# Mutating a minibinder against a bacterial recombinase family protein

The target was a bacterial recombinase family protein, possibly just one domain of it.

Target sequence: AMKDIGYIRVSTEEQATQGVSLDAQKAKLEAYAGLYDIELVDIVIDAGQSAKSIERPGLQKALGMLDSGEVEAMVIVKLDRLTRSVKDLDWLLENFFADKFSLMS

Starting binder: SEIERIKEEFKQGKNPYKVFYKTLRAMLELENKDIPSDSPEMKSLYKLHGEVDKKIILLNGGTPEEAKKAYEQAQGDGPDQLRKFRQ

The two are predicted to dock like this:
């Protein structure tokens, strides 16, 4: 089975709705893992955090697990949980998700 | 359209990792515009994402079964699986 890390982010606004977004995201990740026989090693959570910076502690933990090879993929409900910035997405893809594929640059 | 340009690059055998980046980038841009996950535009991107994932898995020594599973996982409005492809 594939080993994945689940990642959840909720903004302060989403937190104010009494955690509905957090529970919904967790349920989606767990259902997805069950459907596809994926081992979720952990689900890390950045509560009350905006998507404006990638320096969030949960995100950094998940990226570290990808970098070490402890997990093979990160599972998120939508890309905007990771970032809303196309520039930051490009950076993450180049440095954490496909960095081995840029050997010719 | 941008989606059709990315599809054409993939058909021409362009670097699949570059197509992978462009596909995810396009998905984020549509999410930022609140385009629904079940829209024709998003479904086209999910299909393309799955086709690119499948090609990348096979290039990295994965089995056809693993590639098919990744393709199926990319379809629809479920969670995104962002893989780090190791060699």
């Amino acid at each position: 089975a594939m080993k994945d890390i689940g990642y959840i982010r909720v903004s302060t606004e989403e937190q104010a709705t009494q955690g509905v977004s957090l529970d919904a995201q967790k349920a989606k990740l767990e259902a997805y893992a069950g459907l596809y026989d994926i081992e979720l090693v952990d689900i890390v959570i950045d509560a009350g955090q905006s998507a404006k910076s990638i320096e969030r502690p949960g995100l950094q933990k998940a990226l570290g697990m990808l970098d070490s090879g402890e997990v093979e993929a990160m599972v998120i409900v939508k890309l905007d949980r990771l970032t809303r910035s196309v520039k930051d997405l490009d950076w993450l893809l180049e440095n954490f998700f496909a960095d081995k594929f840029s050997l010719m640059s | 359209s941008e989606i059709e340009r990315i599809k054409e690059e993939f058909k021409q055998g362009k670097n699949p990792y570059k197509v992978f980046y462009k596909t995810l980038r396009a998905m984020l841009e549509l999410e930022n515009k609140d385009i629904p996950s079940d829209s024709p535009e998003m479904k086209s991107l999910y299909k393309l994402h799955g086709e690119v994932d499948k090609k990348i898995i096979l290039l990295n020594g994965g089995t056809p079964e693993e590639a098919k599973k990744a393709y199926e996982q990319a379809q629809g409005d479920g969670p995104d699986q962002l893989r780090k492809f190791r060699q």

Nothing was measured in a lab: the structures were predictions, and each effect was judged from how the modelled interface was rated.

## The end of binder helix 2

The first mutant combined E31H and N32D. Binder E31 had lain against target K78 and L79 and hydrogen-bonded to the backbone of target L79 and D80, despite sitting near D80's negative charge. Binder N32 had hydrogen-bonded to the backbone of target R84.

The result was a large predicted loss, and the starting design remained the current lead. No reliable pose emerged. Disrupted hydrogen bonds to the target backbone were a plausible cause, though neither mutation could be blamed individually.

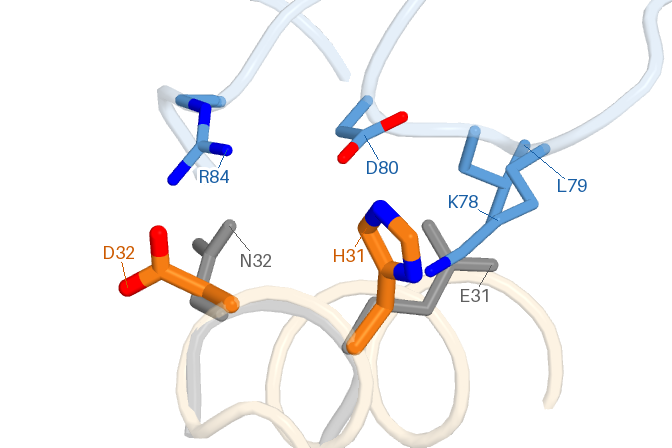
E31H and N32D are laid onto the earlier pose near target K78, L79, D80 and R84, with old side chains gray, new ones orange and target residues blue. These views use one predicted model apiece and draw its polar contacts as dashes; the text counts only contacts that most of the models share.

## The binder's C-terminal region and the middle of helix 2

E72L was paired with Q87A. Binder E72 had only grazed target Y36, and the terminal Q87 had brushed target K100 and F101. The prediction was essentially unchanged, and neither mutation was kept. Binder L72 found no steady partner, while A87 rested on target L66 and made a backbone hydrogen bond with target E72. The tail seemed able to rearrange at little cost.

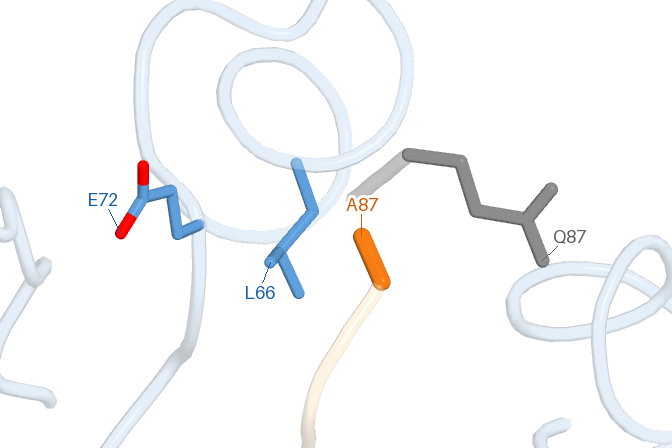
Q87A is shown by target L66 and E72, with the old binder laid onto the new pose.

Q81S shortened a residue in the binder's strand that had hydrogen-bonded to target D4. It made no appreciable predicted difference and was set aside. The serine only skimmed target Y32, A73, M74 and V75, suggesting that the bond to D4 was dispensable.

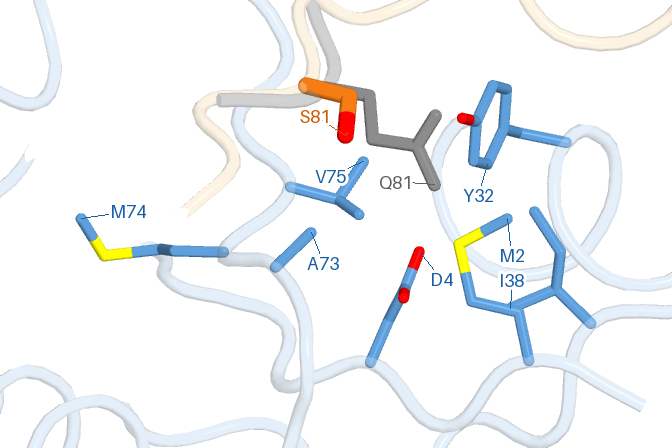
Q81S is shown among target residues including D4, Y32, A73, M74 and V75.

The next mutant carried L28H and E72I. Binder L28, in helix 2, had nestled among target L79, T83, R84, V86 and L89, whereas binder E72 had scarcely reached target Y36. A predicted loss followed, with no trustworthy pose. Polar histidine in a largely hydrophobic pocket was the likelier culprit, but this pair did not isolate it.

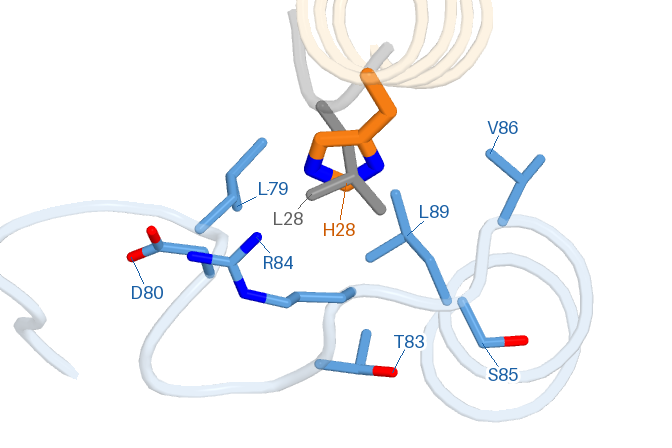
L28H is laid onto the earlier pose beside target L79, T83, R84, V86 and L89.

G78M added a side chain in the loop before the binder's strand, where glycine had made only glancing contact with target V77. The predicted loss was large, and the complex could not be modelled with confidence. So faint a contact did not explain this; the loop may have needed a backbone shape that glycine adopts most easily.

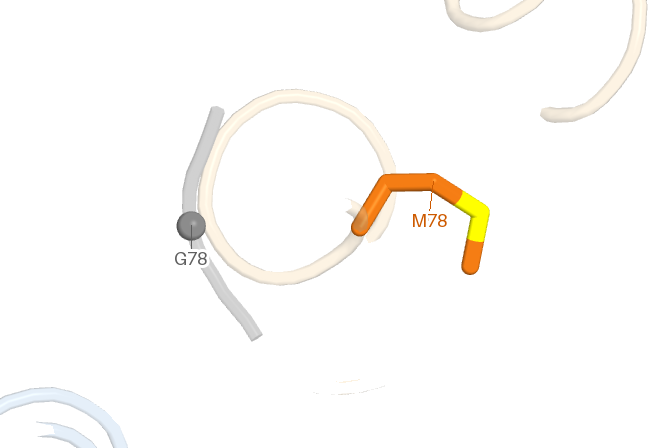
G78M is laid onto the earlier pose, with no target residue near enough to be drawn.

N32Y replaced the binder asparagine that had hydrogen-bonded to the backbone of target R84. This mutant suffered a large predicted loss and had no dependable pose. The long, bulky tyrosine probably could not reproduce a bond suited to a short amide.

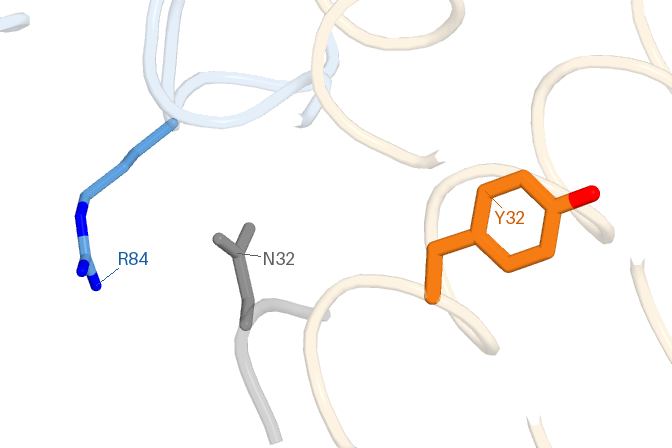
N32Y is laid onto the earlier pose next to target R84.

## Contacts around target L79, L93 and F97

L82D altered a binder strand residue that had paired with the backbone of target M74 and pressed its side chain against target L79 and F97. It brought a predicted loss, and the binder's placement became uncertain. Aspartate could in principle keep the backbone bond, so burying a charge among hydrophobic residues was the more likely problem.

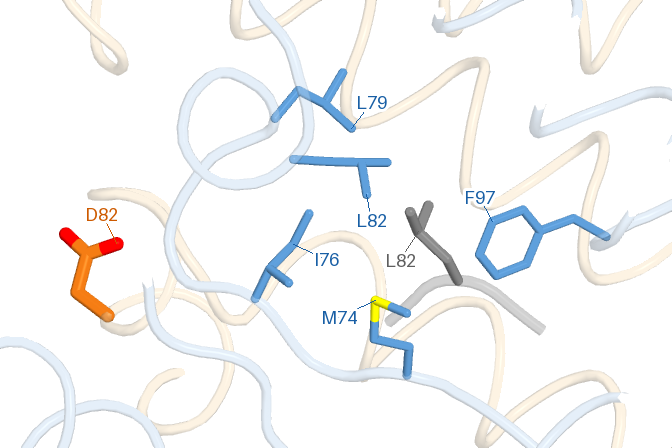
L82D is laid onto the earlier pose among target M74, I76, L79, L82 and F97.

L24D and Q73N were tried together. Binder L24 had leaned on target L93, and binder Q73, in helix 4, on target Y36. The pair registered as a predicted loss, again without a credible pose. A carboxylate would suit the leucine surface poorly, although the shorter reach of asparagine might also have contributed.

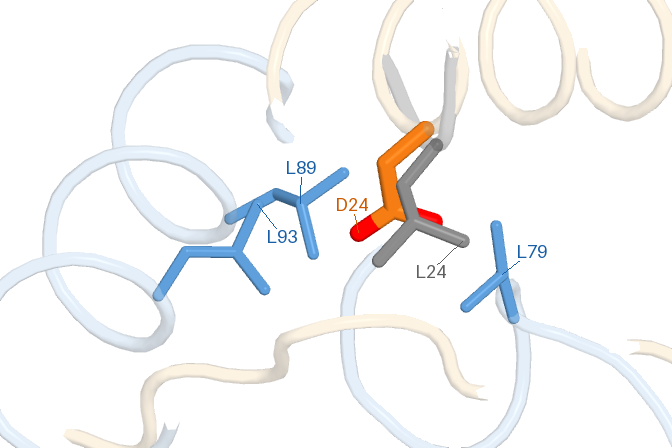
L24D is laid onto the earlier pose facing target L79, L89 and L93.

R83W put a large aromatic in the binder's strand, where arginine had lightly touched target M2, E72, A73 and F97. The predicted effect was neutral, so the current lead stood. Tryptophan settled against target I76, K78 and L79 and bonded to the backbone of I76, which suggested that the strand had slipped along the target. Binder E31 meanwhile lost its contact with target K78 and its bond to target L79, perhaps cancelling any benefit.

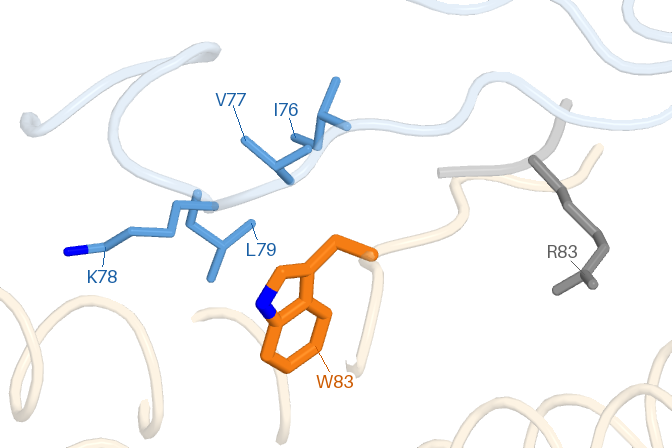
R83W is shown by target I76, V77, K78 and L79, with the old binder laid onto the new pose.

L28F with N32D changed both the binder leucine in the pocket around target L79, V86 and L89 and the asparagine bonded to target R84. A large predicted loss resulted, and no pose was convincing. Phenylalanine may have crowded the pocket, and aspartate lacks the amide's ability to donate a hydrogen bond. Both mutants containing N32D had fared badly, but it was never tried alone.

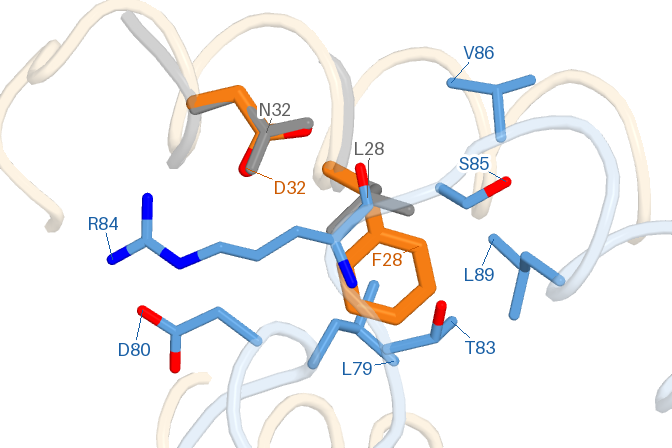
L28F and N32D are laid onto the earlier pose near target L79, T83, R84, V86 and L89.

L28A, on its own, trimmed the side chain that had contacted target L79, T83, R84, V86 and L89. The outcome was a predicted loss with no well-defined pose. Alanine presumably left the pocket underfilled. Together with the histidine and phenylalanine mutants, this was consistent with a site suited to a medium-sized aliphatic residue.

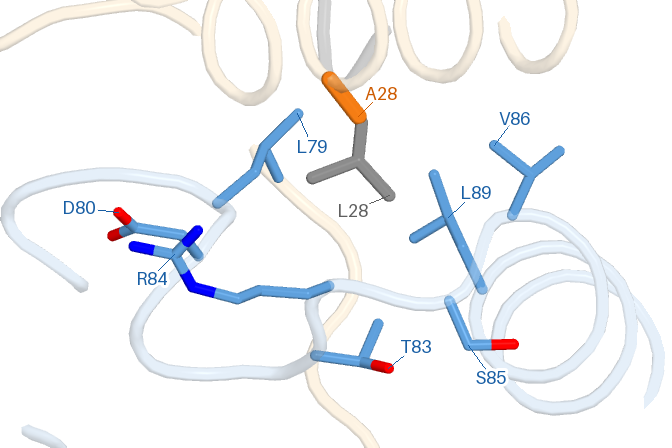
L28A is laid onto the earlier pose opposite target L79, T83, R84, V86 and L89.

F85K changed a binder tail residue that had been in loose contact with target F97 and K100. The prediction stayed about level, and the mutation was not adopted. The pose shifted, with the lysine lying on target F96 and hydrogen-bonding to the backbone of target E94 and F96. Once more, the tail appeared to have several comparable arrangements.

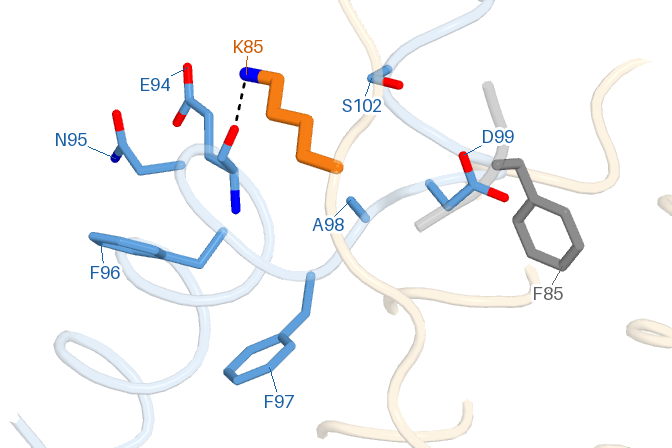
F85K is shown near target E94, F96 and F97, with the old binder laid onto the new pose.

Y21R replaced a tyrosine in binder helix 2 that had rested on target L93 and A98. It produced a large predicted gain and became the current lead. Arginine kept the contact with L93, reached target E94 and formed a salt bridge with target D90. Binder F20 now met target L93 and A98, and binder Y17 also touched A98. Arginine probably suited this spot because its long aliphatic stem could cover the leucine while its positive tip met the neighbouring acids.

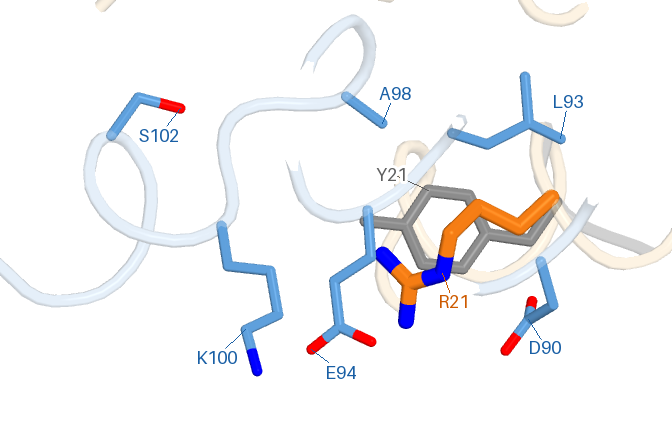
Y21R is shown with target residues including D90, L93, E94 and A98.

## Around target Y32 and K78

P79G, added to the Y21R lead, removed a binder loop proline that had sat against target K28, L29, Y32 and V77. This gave a predicted loss, leaving the current lead in place. Glycine barely reached target Y32, I76 and V77, and binder K69 lost its hold on target Y36. Reduced packing and a looser loop were reasonable explanations.

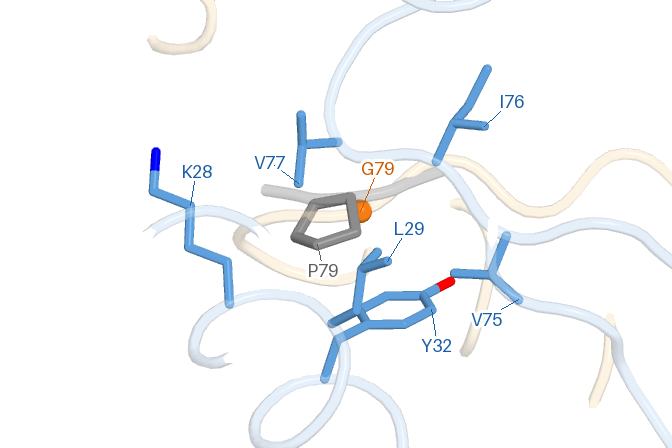
P79G is shown beside target K28, L29, Y32 and V77.

P79G was then combined with D80I, also on the Y21R lead. Besides the proline's contacts, this involved binder D80, which had paired with the backbone of target I76. A predicted gain made this mutant the current lead, and both mutations were carried forward.

Isoleucine preserved the backbone bond and added packing against target K78 and L79, while glycine again touched little. Binder K69 let go of target Y36, but binder E72 and D77 hydrogen-bonded to it, and binder Q73 bonded to target Y32. Since P79G alone had been a predicted loss, D80I accounted for the turnaround, probably by placing a strand-favoring, hydrophobic side chain against L79. Whether it needed the glycine was not tested.

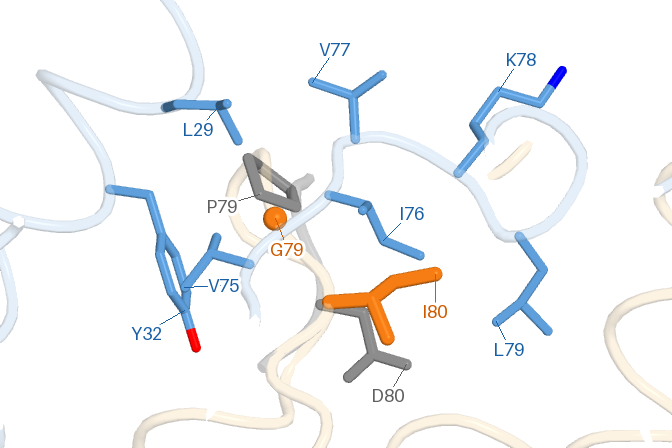
D80I and P79G are shown with target residues including Y32, I76, K78 and L79.

E31I replaced the binder glutamate that had touched target K78 and L79 and hydrogen-bonded to the backbone of target L79 and D80, close to D80's like charge. The mutation was dropped after a predicted loss. Isoleucine contacted all three residues but could not make those bonds, and binder D77 also lost its bond to target Y36. The glutamate's hydrogen bonds apparently outweighed any repulsion.

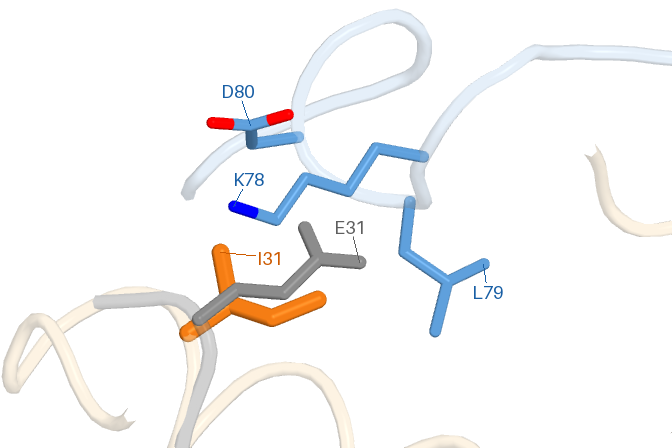
E31I is shown against target K78, L79 and D80.

## What the predictions favor

The best design carried Y21R, P79G and D80I, a large predicted gain over the start, with a confidently modelled interface.

Final binder: SEIERIKEEFKQGKNPYKVFRKTLRAMLELENKDIPSDSPEMKSLYKLHGEVDKKIILLNGGTPEEAKKAYEQAQGDGGIQLRKFRQ

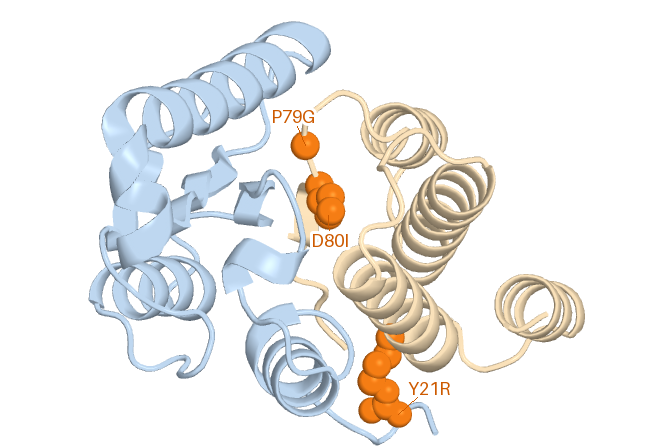
The whole final complex is shown with the target pale blue, the binder pale orange and the side chains that differ from the start as orange spheres.

The predictions favored covering the target's hydrophobic surface at L79, V86, L89, L93 and F97 with nonpolar side chains: leucine at binder positions 28 and 82, probably also at 24, and isoleucine at 80, supported by F20. Beside that surface, they favored a long, positive side chain at binder position 21. In the final model, binder R21 formed its salt bridge with target E94, while binder R25 paired with target D90.

The target's backbone mattered too. The preferred designs kept binder E31 and N32 hydrogen-bonded to it at L79, D80 and R84, and kept the binder's strand paired with target M74 and I76, with glycine at binder position 78 just before it. Binder positions 81, 83, 85 and 87 tolerated the substitutions tried, without predicted benefit.

The predictions argued against putting acids on the hydrophobic surface, shrinking binder L28, exchanging binder E31 or N32 for hydrophobic or bulky residues, and removing binder P79 without a compensating mutation.